Biochemist: The target is a bacterial cyclophilin-like domain-containing protein.

Target sequence: MQIRVINGDQSMISATLNNSQAAMDFLAMLPITLTLKDYGHNEKVAGLPQQLSTAGSPDGYTPSVKDIAYYAPWGNMVIYRQNFEYSRGLVKLGSIDYGMDILDISGPIQVIIEAVDEQPQ

Starting binder: DKLLKSFSKIMMANQELLSREQAWLAYLGFKRAIKLDKEFAKLIIEKLKSGKLSLISVYNEFKGAEKKDEKAFKEKVKEFKKKVEKLQ

Modelled complex:
Amino acid sequence: MQIRVINGDQSMISATLNNSQAAMDFLAMLPITLTLKDYGHNEKVAGLPQQLSTAGSPDGYTPSVKDIAYYAPWGNMVIYRQNFEYSRGLVKLGSIDYGMDILDISGPIQVIIEAVDEQPQ
Amino acid sequence: DKLLKSFSKIMMANQELLSREQAWLAYLGFKRAIKLDKEFAKLIIEKLKSGKLSLISVYNEFKGAEKKDEKAFKEKVKEFKKKVEKLQ
């Protein structure tokens, strides 16, 4: 399932969600406006309006650059800008396909995230 | 779950107080407490919101809970509940 993340200047991130229950719950809340904020040097994060179900997902995983994940204890979405170590409480939602460069600016970025109902030809 | 959402929101608002590992352990313990004693979980939220109970205290009570069987966890919850009920 494809999604896109759009900032105010119409720059776009394309990403693909996996089949996890957490990813389906995330998809069900779209479209959504979020403000992505820096967390350390490696992550952009935003609080979600609702918890995602982590049923069927491992207790944690080792994130890779471009991963979109959910950190259950804080109820937030995370985009990884670099690889990071194994993290408990982290559930993978999917991965960025292209366009991640728009996250290379410091500070908060307001985005709209929306589902893509069909593939472009 | 409304209670779990409230807990996560409180932790996100105070993210400097606990490391991510500590936050995970507090979260697991609280989630398990909801299933065991929902009214106590509600009391934890109320005391956290009023400032009479700290997230550090919740972490300290629930760390290691993932290693406890149901009987041991029930005992932990009973002990913790007594402490929280004394908070005025």

Structural biologist: All structures and binding outcomes here are computed predictions, not measurements.

Biochemist: What does S8->Q/G64->H do to the binder?

Structural biologist: It is predicted to strengthen binding. In helix 1, S8 hydrogen-bonds to target Q51 and the backbone of A72 and P73. Q8 keeps the A72 bond, reaches target Y70 and lies against W74 and G75. Its longer reach probably helps, since binder position 64 stays off the interface. Both substitutions carry forward.

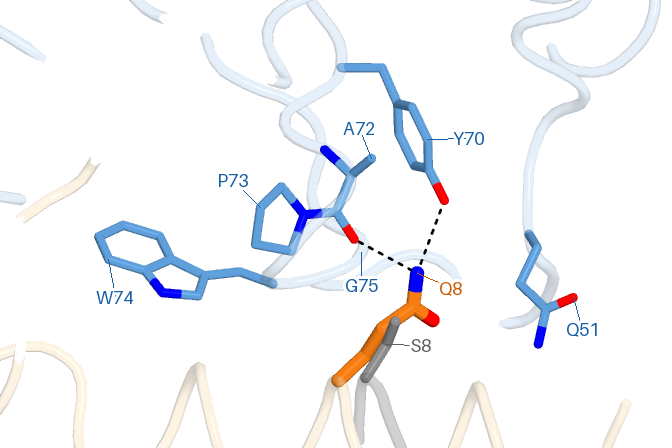
S8->Q, old side chain gray and new orange, with target Q51, Y70, A72 and W74 in blue. Dashes in these pictures mark polar contacts in a single prediction; some don't hold up in repeat predictions, and the text doesn't count them.

Biochemist: And adding K9->E/W24->Y/V58->I?

Structural biologist: This is expected to enhance affinity, giving the best design so far. In helix 2, Y24 rests against target P73, R88 and G89, as tryptophan does, while the other positions make no lasting contact. The contacts don't explain the gain.

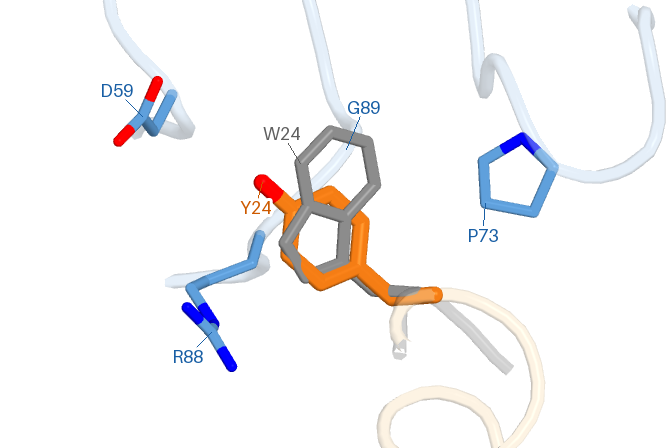
W24->Y beside target D59, P73, R88 and G89.

Biochemist: Building on that, what about Q8->L/R20->W?

Structural biologist: Binding is predicted to weaken greatly, and no reliable binding arrangement emerges. Leucine cannot make glutamine's side-chain hydrogen bonds, and tryptophan cannot replace the salt bridge from R20, in helix 2, to target E43. Either loss could matter.

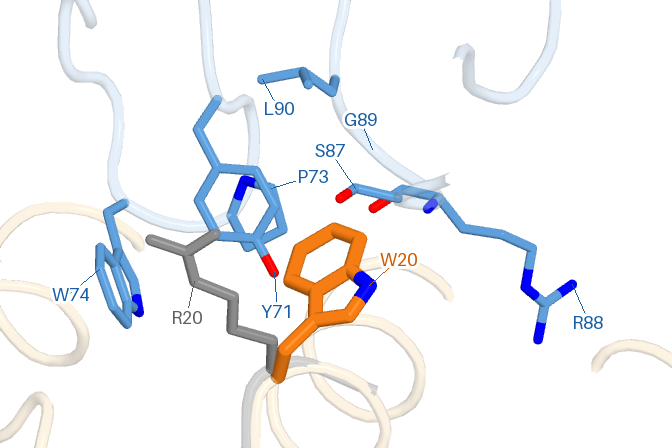
R20->W, overlaid on the earlier design's pose, near target Y71, W74 and R88.

Biochemist: How does L4->F/M11->L/L18->F fare?

Structural biologist: It is expected to reduce affinity. In helix 1, F4 still meets target Q51 and L11 still meets P73, while the binder's loop residue F18 makes no stable contact. Binder Q15 loses target Y39, but no single substitution can be blamed.

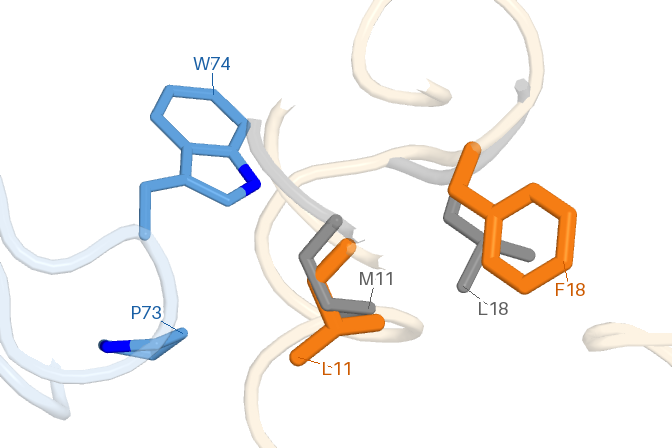
M11->L/L18->F with target P73 and W74.

Biochemist: What about M12->P alone?

Structural biologist: The prediction is much weaker binding. Methionine lies against target W74, which proline only grazes. Proline also lacks a backbone NH and may distort helix 1.

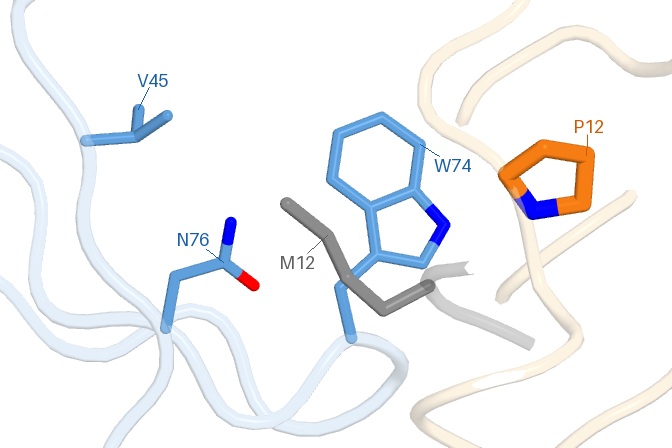
M12->P near target V45, W74 and N76.

Biochemist: And Q8->T/M11->W?

Structural biologist: That should sharply reduce predicted affinity, and the binder cannot be placed with confidence. Threonine may be too short to reach target Y70, or tryptophan too bulky for methionine's place against target P73.

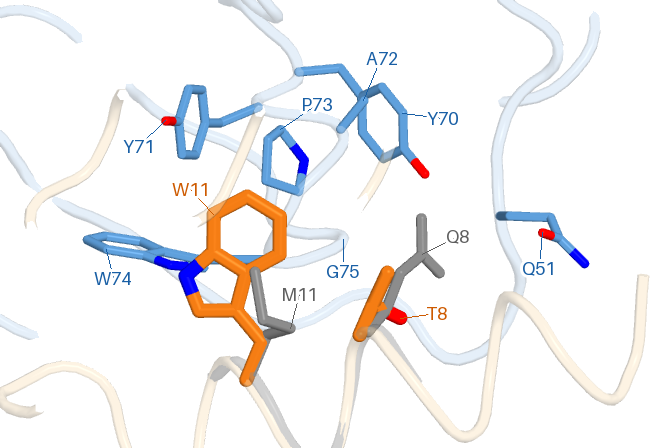
Q8->T/M11->W, overlaid on the earlier design's pose, with target Y70, P73 and W74.

Biochemist: What happens with Q8->K?

Structural biologist: It is predicted to weaken binding. Lysine keeps the bonds to target Y70 and A72 and even adds Q51. However, binder K5 loses its bond to the target's L48 backbone, and binder M11 leaves P73. Accommodating lysine apparently costs its neighbours their contacts.

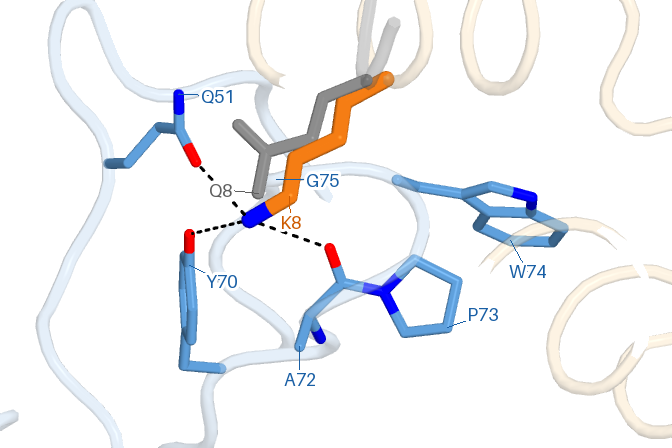
Q8->K among target Q51, Y70, A72 and P73.

Biochemist: The next step is K2->N/A23->M/Y27->I.

Structural biologist: A large reduction in affinity is expected. In helix 2, M23 gains packing against target W74, but I27 keeps only P73 of tyrosine's contacts with target A72 and P73. Binder N2 stays off the interface, while Q8 loses target Y70 and G75. Reshaping helix 2 may therefore disturb helix 1.

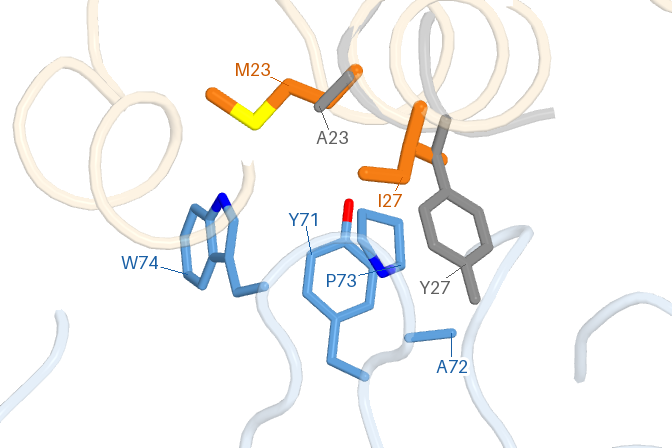
A23->M/Y27->I with target Y71, A72, P73 and W74.

Biochemist: How about K5->F/R20->A/E66->A?

Structural biologist: Together they are predicted to weaken binding severely. F5 spreads over target P49, Q50 and Q51 but gives up the L48 backbone bond. A20 retains its backbone bond to target Y71, losing arginine's E43 salt bridge and packing against Y39, Y71 and W74. In helix 4, A66 loses a salt bridge to target R88. These losses plausibly outweigh the new packing.

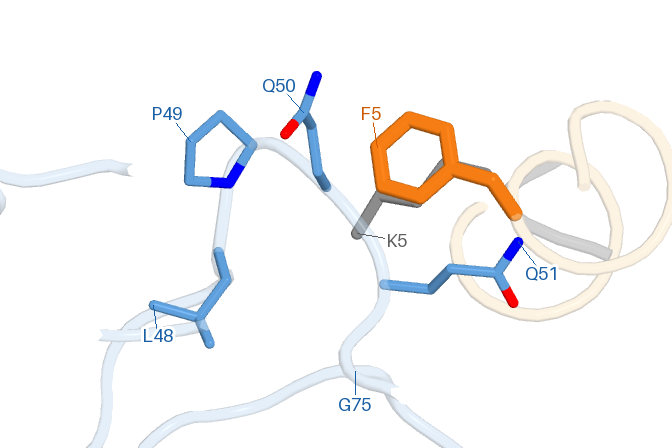
K5->F beside target L48, P49, Q50 and Q51.

Biochemist: And Q15->N/Y24->R?

Structural biologist: Expected affinity falls steeply, with no dependable pose to inspect. Shortening the binder's loop residue Q15 could loosen its hold on target Y39 and W74, and R24 would bring positive charge near target R88. Both explanations are tentative.

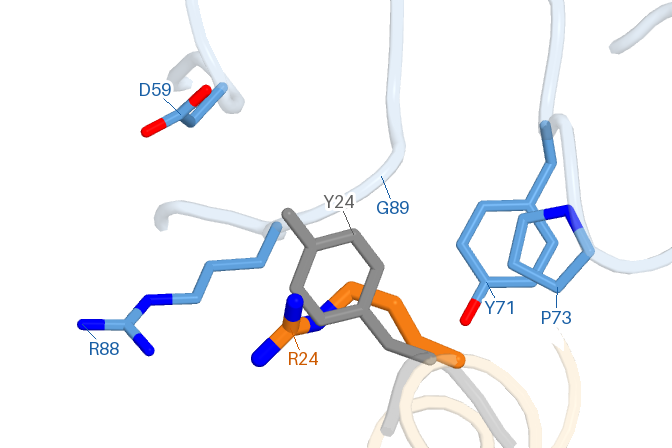
Y24->R with target D59, P73 and R88.

Biochemist: What does the reversal Q8->S show?

Structural biologist: It is predicted to weaken binding. Serine bonds to target Q51 and the P73 backbone instead of Y70 and A72, while binder D1 and K5 lose their bonds to target Q51 and L48. This isolates a benefit from glutamine, which the first step could only suggest.

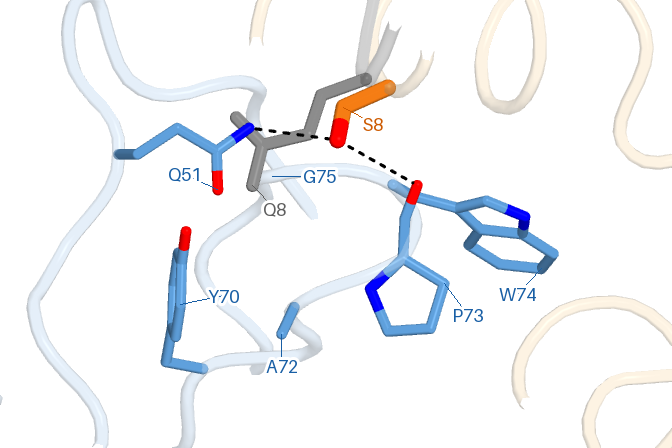
Q8->S among target Q51, Y70, A72 and P73.

Biochemist: What about Q15->W/Y24->D/E66->D?

Structural biologist: This step is expected to reduce affinity greatly. W15 still meets target Y39 and W74. D24 forms a salt bridge with target R88 but loses G89, while binder E21 loses its own bridge and the shorter D66 scarcely reaches R88. The new charge pair may simply not repay those lost.

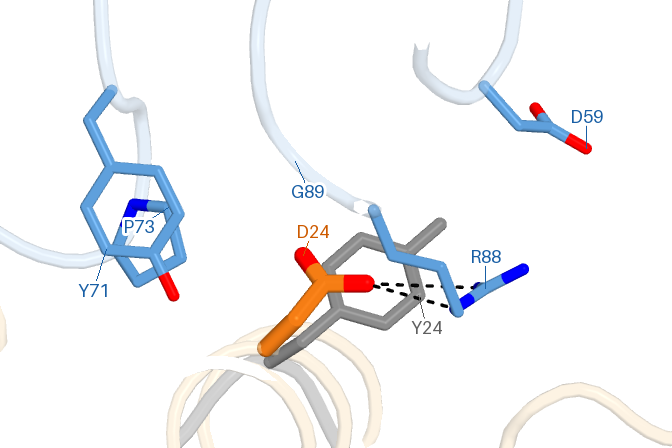
Y24->D near target P73, R88 and G89.

Biochemist: And M12->R/Y24->Q?

Structural biologist: Predicted binding is essentially unchanged, so neither is kept. R12 still lies against target W74 and bonds to its backbone. Q24 preserves tyrosine's packing partners and bonds to target D59. Both positions seem to tolerate polar side chains that maintain packing, though opposing effects could cancel.

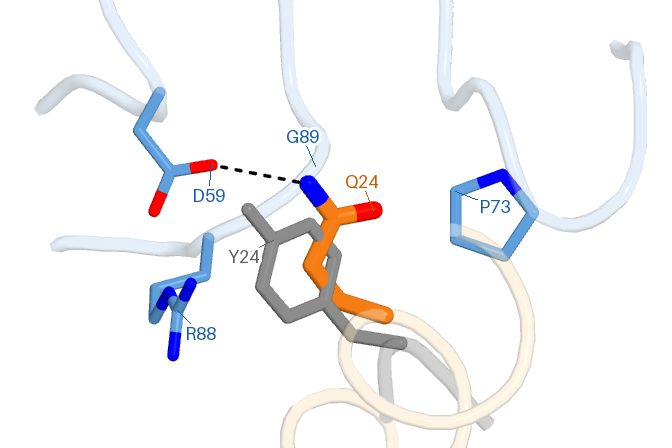
Y24->Q with target D59, P73, R88 and G89.

Biochemist: How does L4->M/E21->I do?

Structural biologist: Reduced affinity is expected. M4 keeps the contact with target Q51, while I21, in helix 2, replaces a salt bridge to target R88 with packing alone. The lost charge pairing is the likelier cause.

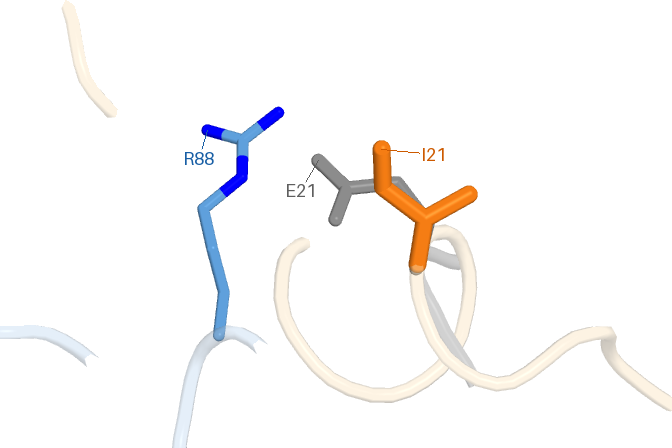
E21->I beside target R88.

Biochemist: What about Q8->K/Q15->S?

Structural biologist: The pair is predicted to weaken binding. As with lysine alone, binder K5 loses its L48 bond and M11 its P73 contact. The small S15 touches target W74 but no longer Y39, and its separate cost is unclear.

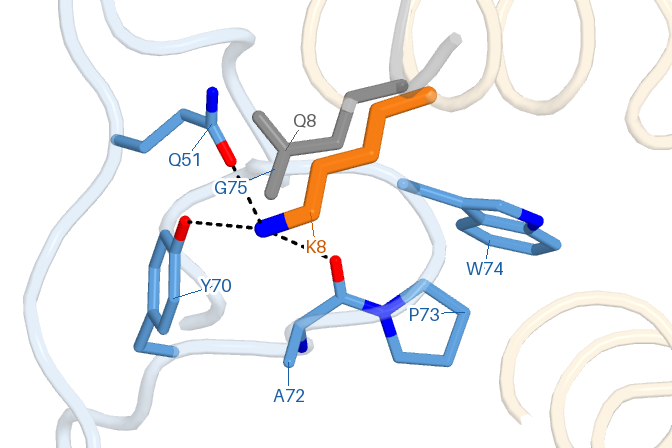
Q8->K with target Q51, Y70, P73 and W74.

Biochemist: And K5->V/R20->L/E21->Q?

Structural biologist: Far weaker binding is predicted, without a trustworthy pose. These neutral replacements cannot form the salt bridges to target E43 and R88, and valine may lose the bond to target L48. Every step replacing R20 fares badly, although none changes it alone.

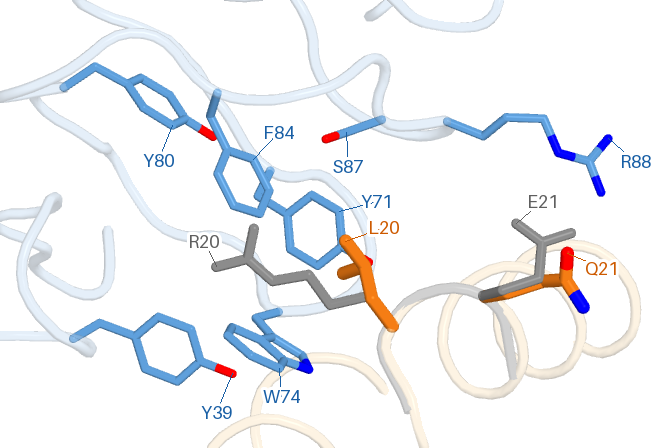
R20->L/E21->Q, overlaid on the earlier design's pose, with target Y39, Y71 and R88.

Biochemist: What does M12->F do?

Structural biologist: It is expected to enhance affinity, and becomes part of the best design so far. Where methionine meets only target W74, phenylalanine also reaches K37, V45, A46, G47 and N76. Its broad, rigid ring probably fills space against the target's strands.

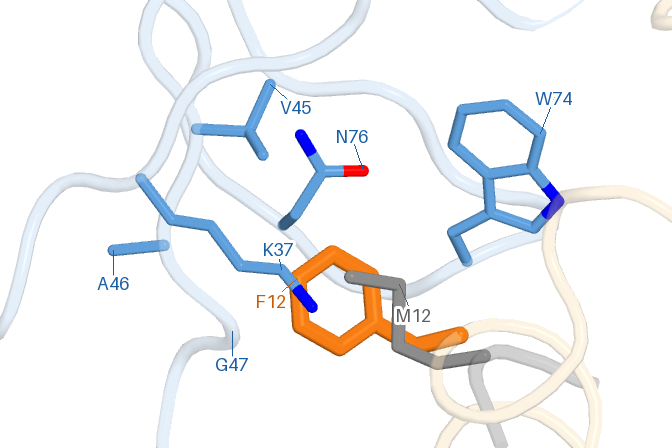
M12->F among target K37, V45, A46, G47, W74 and N76.

Biochemist: From there, what about Q8->N/F12->M?

Structural biologist: That is predicted to weaken binding greatly. M12 retains target V45, W74 and N76 but loses K37, A46 and G47. N8 bonds to the target backbone at A72 and P73 but misses Y70, and binder K5 leaves target Q50 and Q51.

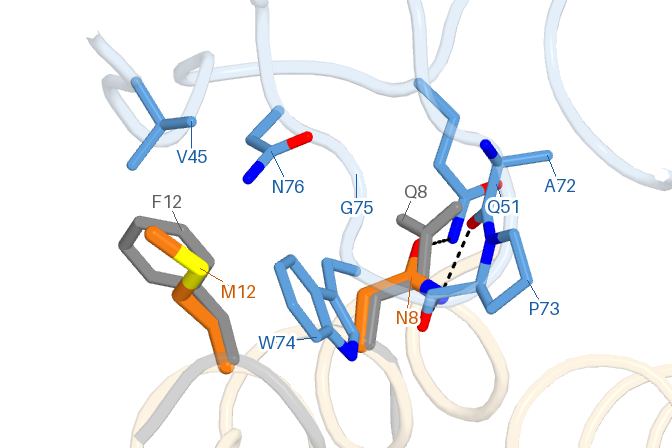
Q8->N/F12->M with target V45, A72, P73, W74 and N76.

Biochemist: And Q8->N by itself?

Structural biologist: It is expected to reduce affinity, though less severely, which again supports F12. Asparagine offers the same amide on a shorter side chain. It still lies against target W74 and G75 but misses Y70, suggesting that reach matters.

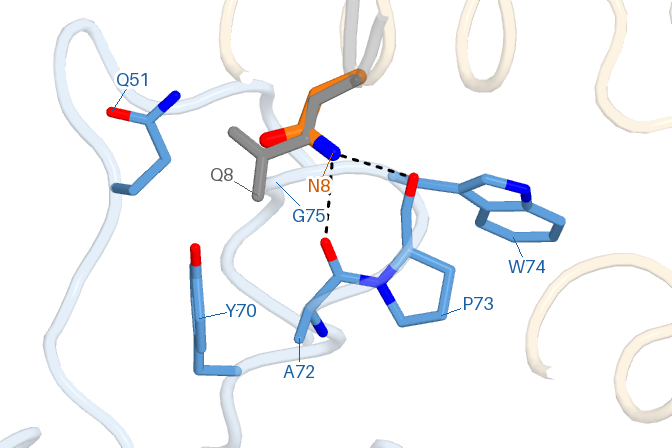
Q8->N near target Y70, A72, W74 and G75.

Biochemist: Which design is best overall?

Structural biologist: The one carrying S8->Q/K9->E/M12->F/W24->Y/V58->I/G64->H, which has a confidently modelled interface and is predicted to bind far more strongly than the start.

Final binder: DKLLKSFQEIMFANQELLSREQAYLAYLGFKRAIKLDKEFAKLIIEKLKSGKLSLISIYNEFKHAEKKDEKAFKEKVKEFKKKVEKLQ

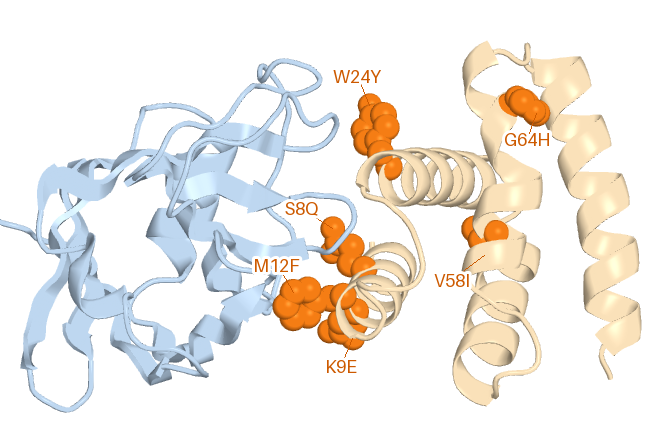
The final complex, target pale blue and binder pale orange, with side chains that differ from the start as orange spheres.

Biochemist: So what does this target want from a binder?

Structural biologist: The predictions favor packing around the target's A72, P73 and W74 loop, supplied by binder M11, F12, Q15, Y24 and Y27. The clearest preferences are in helix 1: glutamine at position 8, reaching target Y70 without unsettling its neighbours, and phenylalanine at 12, covering the adjacent strands. Combined substitutions also point, less directly, to arginine at 20 for target E43 and the nearby tyrosines, and glutamates at 21 and 66 for target R88.

The predictions disfavor shorter side chains or lysine at binder position 8, proline at 12, and combinations that remove those salt bridges. A new contact appears useful mainly when the surrounding ones survive.